# Mutational analysis of a nanobody designed against Q96P44

The target was the protein with UniProt accession Q96P44.

Target sequence: GFDILLGLDVNKKVKKRIQLSPKKIKGYEVTSKVDLSELTSNVFPEGLPPSYVFVSTQRFKVKKIWDLWRILTIDGRPQIAVTLNGVDKILLFTTTSVINGSQVVTFANPQVKTLFDEGWHQIRLLVTEQDVTLYIDDQQIENKPLHPVLGILINGQTQIGKYSGKEETVQFDVQKLRIYCDP

Starting nanobody sequence: EVQLVESGGGVVQPGGSLRLSCAASGFTFSSYALYWYRQAAGIERELIASIYSGGSTYYVDSVKGRFTISRDNSENTMYLQMNSLRAEDTGLYYCARVEYKYTPGSYEYFDSWGQGTLVTVSS

In silico complex, binder last:
Amino acid sequence: GFDILLGLDVNKKVKKRIQLSPKKIKGYEVTSKVDLSELTSNVFPEGLPPSYVFVSTQRFKVKKIWDLWRILTIDGRPQIAVTLNGVDKILLFTTTSVINGSQVVTFANPQVKTLFDEGWHQIRLLVTEQDVTLYIDDQQIENKPLHPVLGILINGQTQIGKYSGKEETVQFDVQKLRIYCDP
Amino acid sequence: EVQLVESGGGVVQPGGSLRLSCAASGFTFSSYALYWYRQAAGIERELIASIYSGGSTYYVDSVKGRFTISRDNSENTMYLQMNSLRAEDTGLYYCARVEYKYTPGSYEYFDSWGQGTLVTVSS
Repeated sequence: GFDILLGLDVNKKVKKRIQLSPKKIKGYEVTSKVDLSELTSNVFPEGLPPSYVFVSTQRFKVKKIWDLWRILTIDGRPQIAVTLNGVDKILLFTTTSVINGSQVVTFANPQVKTLFDEGWHQIRLLVTEQDVTLYIDDQQIENKPLHPVLGILINGQTQIGKYSGKEETVQFDVQKLRIYCDP
Repeated sequence: EVQLVESGGGVVQPGGSLRLSCAASGFTFSSYALYWYRQAAGIERELIASIYSGGSTYYVDSVKGRFTISRDNSENTMYLQMNSLRAEDTGLYYCARVEYKYTPGSYEYFDSWGQGTLVTVSS
């Protein structure tokens, strides 16, 4: 798998830590002064397979729309994004598509609103060639179909914790941000 | 109101150099990635260089090693240093800011462009 926190050097860029348990499991307190960006070619040099699992554990107070994780084209367009919409309390997943270059899947099930309670939550997205399934805190929430995907271009940036459409960093706490590739 | 104003274009011989500037106003400059595009006669605009808020840069292969993009957040200005210019670099050079918003089930793009500055490389 790929550790996105490691790939973006979060341990070097974020100085504030959070003690999560007696076993010294630590999280990161991300402030608005930190830039969590890296060239996609350095993080995902072979791109992403069409099937993978995204897992993150975070808490946040943000009421605006922001991208927990995004992979941009060279001209700043999202190819992949996990977006937390604090206005409507929904989750959006963006990926590539043979139709129109990209597609956006909306997860608006009432259980998704739990993500916005300012507590720690695990998000898991199981992405296959045919669909995407959202899990929150180990509960399956919703499965939605996908149009066939394209590979990603690795010549732009991979970023975490940015307001949608902007380069400004969101204040949030994060413990885990990983990609698991399926054989 | 978002404004981007390019300057520094002109006529230069092959092998020469020019420095382009893009003065920005009407938005928080440091919160956005910025881009240089160029347009030769009869073709679509093409991206040539990008600079992100943290200072990371990207170049297309045709300009890599010859052009340098930079920004000065205190002056709200982006630059393009163009060295070893070639005839195929002739065109109108634009700076751009890309913005997008998500809405439920969709998103929209709100790109802002300057008027362009003409670069002519002639022998």

All structures and outcomes described here were predicted computationally, and none was measured.

## Trial 1

For the S53N/Y58H/V98Y variant, predicted affinity fell far below that of the reference (the best design so far, initially the starting nanobody). Binder S53 had rested against target E167, and binder Y58 against target I74. Tyrosine at position 98 may have crowded the target D75–R77 loop, but the variant could not be placed reliably, leaving the cause unresolved.

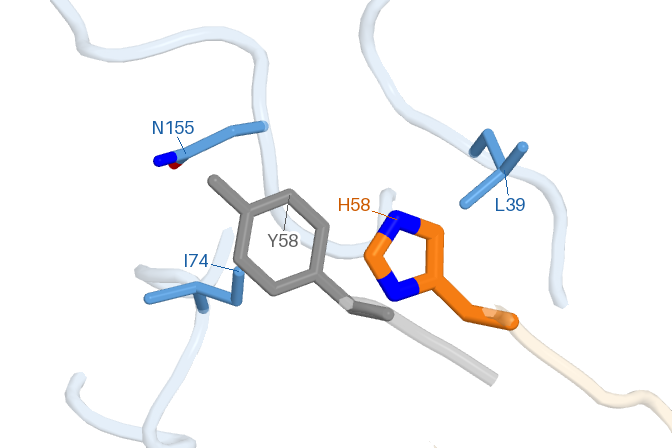
Y58H near target L39, I74 and N155, with the old side chain in gray, the new in orange and target residues in blue. Dashes in these pictures mark polar contacts in a single prediction; the discussion ignores those that don't recur across predictions.

## Trial 2

In brief, the prediction for Y35S/S50V/Y100T was much worse. Binder Y35 had contacted target D75, while binder S50 had hydrogen-bonded to the target I74 backbone and binder Y100 to target D67 and R70. No credible complex emerged, plausibly because two aromatic contacts and several polar ones were disturbed together.

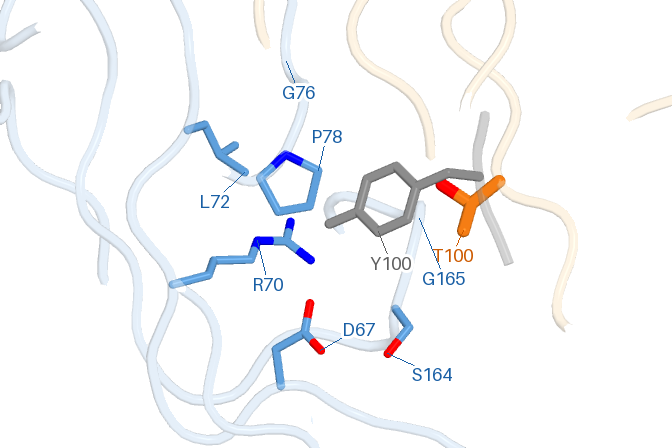
Y100T with target D67, R70, P78, S164 and G165.

## Trial 3

With S31N/S50A/T103V swapped in, the nanobody was predicted to bind much like the reference. Binder N31 kept the backbone hydrogen bond to target E167 and added one to target E168, whereas binder A50 lost the bond to target I74. Position 103 made no lasting contact. Gains and losses may have cancelled, and the reference stood.

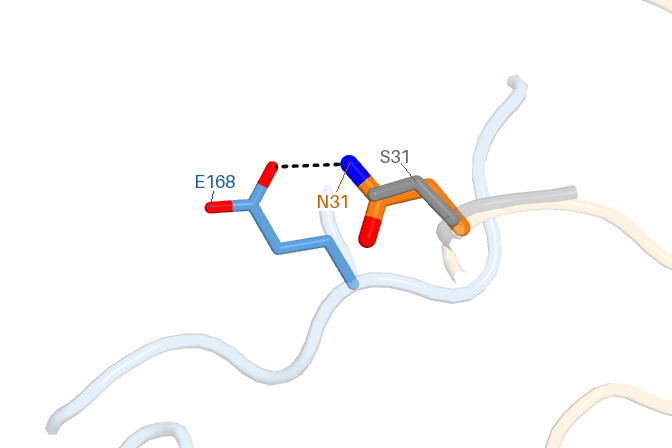
S31N beside target E168.

## Trial 4

The K101D/P104W/Y109T variant was predicted to engage the target more strongly than the reference did, and replaced it. Binder W104 reached target T106, where proline had made no stable contact. Binder T109 still lay against target R77, and binder D101 only grazed target I65. Binder Y102 and Y107 gained hydrogen bonds to target T83 and P78, respectively. No single mutation could be credited.

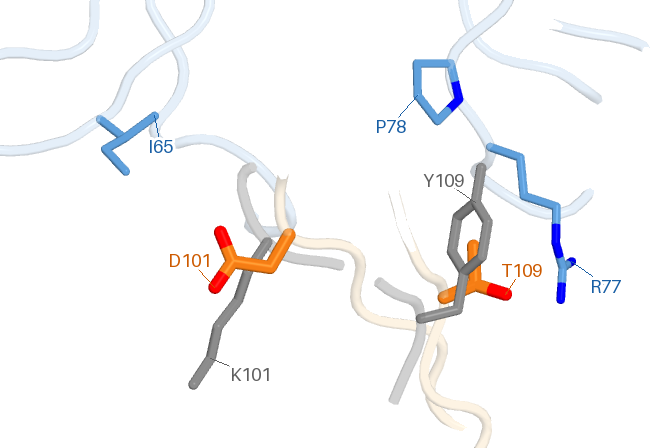
Y109T and K101D with target I65, R77 and P78.

## Trial 5

For A33Y/Y52N/Y58I, computed affinity declined. Binder Y33 and N52 both hydrogen-bonded to target Q157, and binder I58 met target L39 and I74. However, the aromatic ring at position 52 was gone, and binder Y107 lost contacts with target P78, T94 and S102. These losses may have outweighed the additions.

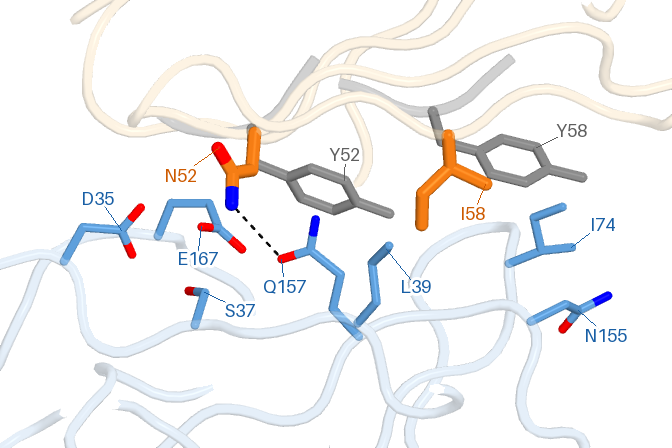
Y52N and Y58I with target L39, I74, Q157 and E167.

## Trial 6

In a word, the predicted effect of G54S was neutral. Serine turned a marginal contact with target D35 into a hydrogen bond, perhaps gaining no more than it cost to displace water from the carboxylate. The mutation was not retained.

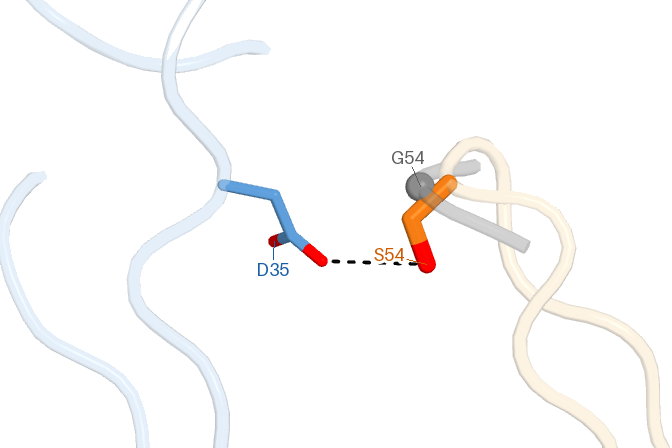
G54S beside target D35.

## Trial 7

Introducing W104P/S106T gave a far weaker predicted binder. Binder W104 had leaned on target T106, while binder S106 had only brushed target V104. Losing the large indole ring was a plausible cause, although no dependable binding geometry was available to confirm it.

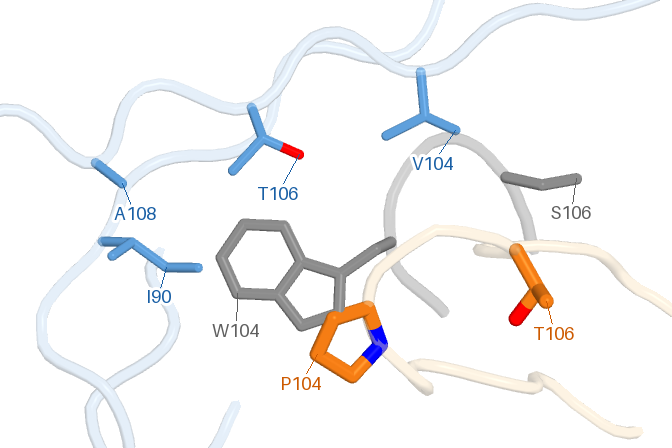
W104P and S106T with target I90, V104, T106 and A108.

## Trial 8

The S50A/G54S variant was modelled as engaging the target about as strongly as the reference, which was kept. Binder S54 again hydrogen-bonded to target D35 without evident benefit. Binder S50 now only skimmed target I74, so alanine probably sacrificed little.

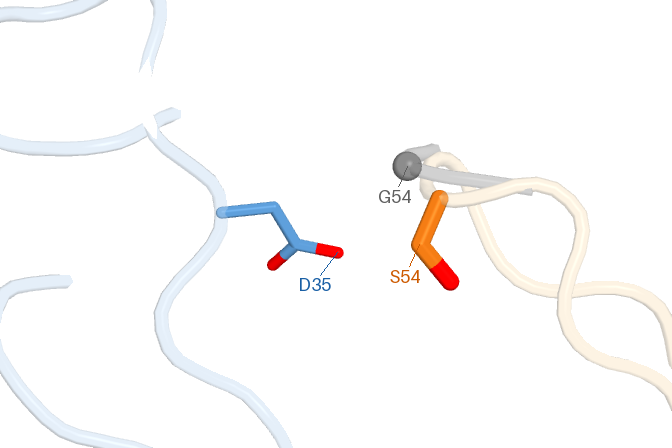
G54S and target D35.

## Trial 9

For V98K/S106T, predicted affinity improved, and the variant became the reference. Valine had scarcely reached the target, but binder K98 formed a salt bridge with target D75, despite lying near the like charge of target R77. Binder T106 remained marginal at target V104. The salt bridge offered a plausible explanation, although neither mutation was tested alone.

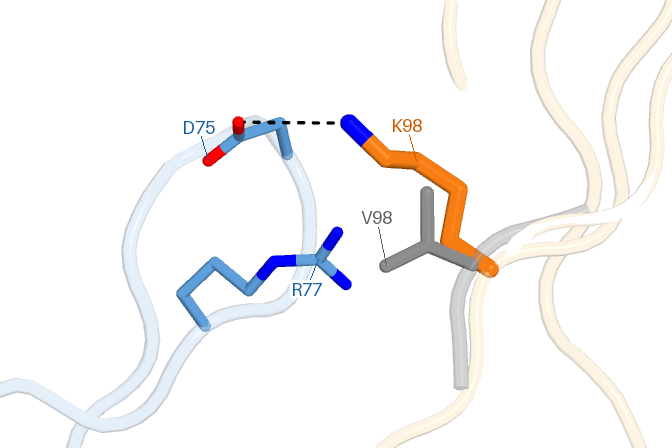
V98K with target D75 and R77.

## Trial 10

Put simply, the prediction for S53R was worse. Serine had hydrogen-bonded to target E167, and arginine bonded to target S32, E167 and T169. It also brought a positive charge close to target K162. That repulsion, or the cost of immobilizing a long side chain, may have exceeded the value of the added bonds.

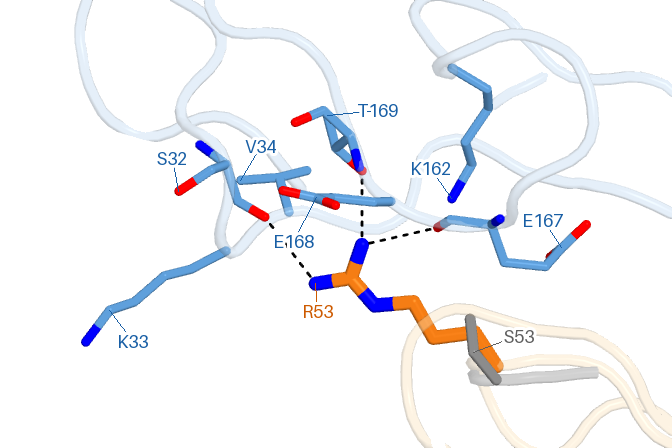
S53R with target S32, K162, E167 and T169.

## Trial 11

With A33S alone, the nanobody became a weaker predicted binder. Alanine had sat against target E167, whereas serine hydrogen-bonded to target Q157 and E167. Binder Y32 gained contacts with target E167 and E168, but binder S31, Y52 and S53 each lost an interaction with target E167. The exchange appeared unfavorable.

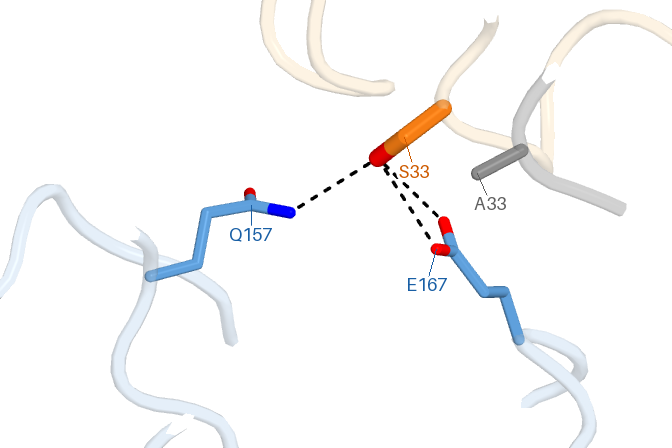
A33S with target Q157 and E167.

## Trial 12

The G54S/W104P variant was predicted to engage the target far less strongly than the reference did. It yielded no trustworthy complex. In this reference, binder W104 had lain against the nonpolar target residues I90 and A108. Because G54S had earlier been neutral and trial 7 also included W104P, proline was the likelier cause.

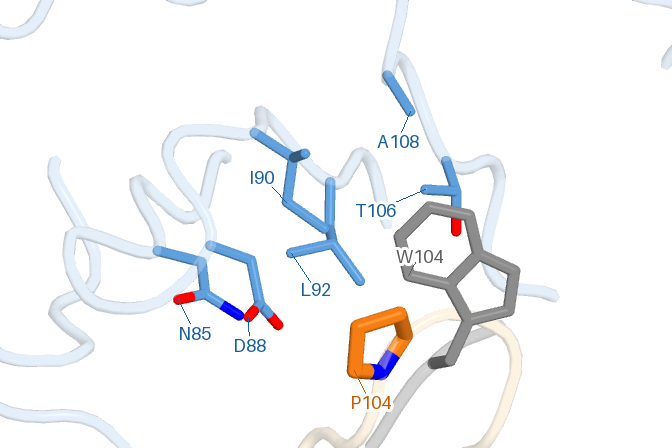
W104P with target I90, L92, T106 and A108.

## Trial 13

For D101K/T103I, computed affinity rose, and both mutations were carried forward. Binder D101 had made glancing contact with target I65 and S164. The restored lysine had no persistent partner on the target, nor did either residue at position 103. The contacts did not explain the gain.

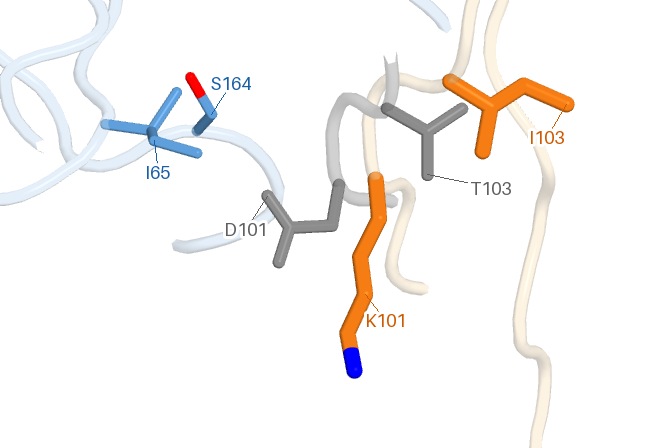
D101K and T103I with target I65 and S164.

## Trial 14

Taken together, A33S/S50A/G54S/S56Y/W104P gave a better prediction, and the variant became the reference. Binder S56 had hardly reached target Q157, but tyrosine lay against target E38 and L39 and hydrogen-bonded to the former. Binder S54 bonded to target Q157, binder S33 repeated its trial 11 bonds, and binder A50 remained peripheral.

S56Y was the only previously untried mutation, but its contribution was not isolated. Binder P104 gave up the contact with target T106 yet was tolerated, suggesting that its effect depended on the surrounding sequence. It accompanied binder K101 here and in the starting design, but D101 in trials 7 and 12.

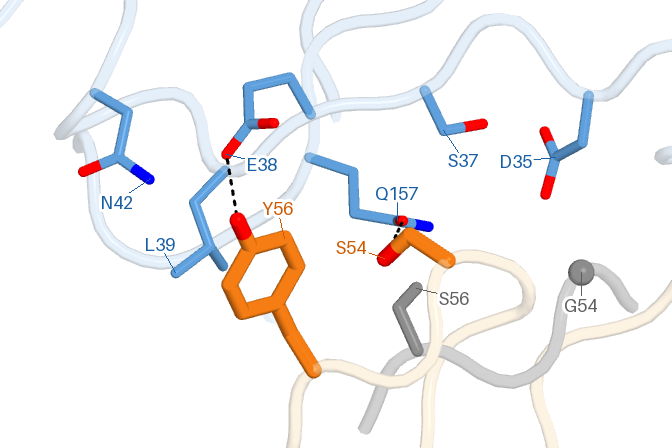
S56Y and G54S with target S37, E38, L39 and Q157.

## Trial 15

Swapping in Y52S left a far weaker predicted binder. Tyrosine had covered target L39 and Q157 and hydrogen-bonded to the target I74 backbone, whereas serine only just reached target Q157. Binder Y32 also lost its contacts with target E167 and E168. A hydroxyl apparently could not suffice without the ring's reach and surface.

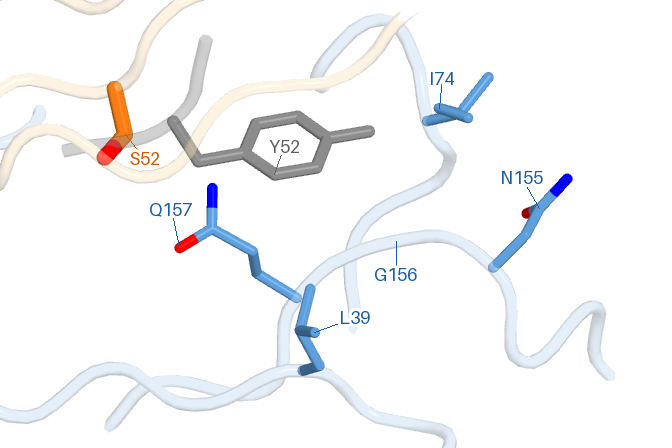
Y52S with target L39, I74 and Q157.

## Final design and target preferences

The trial 14 variant was the best overall and was predicted to bind far better than the starting nanobody. Its net mutations were A33S, S50A, G54S, S56Y, V98K, T103I, S106T and Y109T.

Final sequence: EVQLVESGGGVVQPGGSLRLSCAASGFTFSSYSLYWYRQAAGIERELIAAIYSSGYTYYVDSVKGRFTISRDNSENTMYLQMNSLRAEDTGLYYCARKEYKYIPGTYETFDSWGQGTLVTVSS

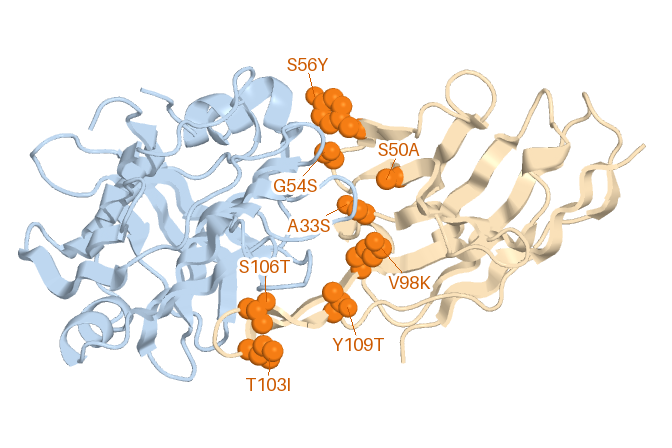
The final complex, with the target in pale blue, the binder in pale orange and side chains differing from the start as orange spheres.

The predictions favored aromatic CDR2 side chains over target L39, I74 and Q157. Evidence was clearest for binder Y52, with Y56 and Y58 extending the patch. At target D75 and R77, the preferred designs offered complementary charges from binder K98 and D111, supported by binder Y35. Binder Y32 and E99 engaged the target K166–E168 loop, and binder Y100, Y102 and Y107 supplied further aromatic packing, although none of these was tested alone.

The predictions disfavored shrinking binder Y52 to serine, placing arginine at position 53 near target K162, and replacing binder Y35, S50 and Y100 together. They favored tryptophan over proline at position 104 in designs carrying D101, and alanine over serine when position 33 was changed alone. Extra hydrogen bonds were a poor guide, since single mutations adding them at positions 33, 53 and 54 did not improve predicted binding.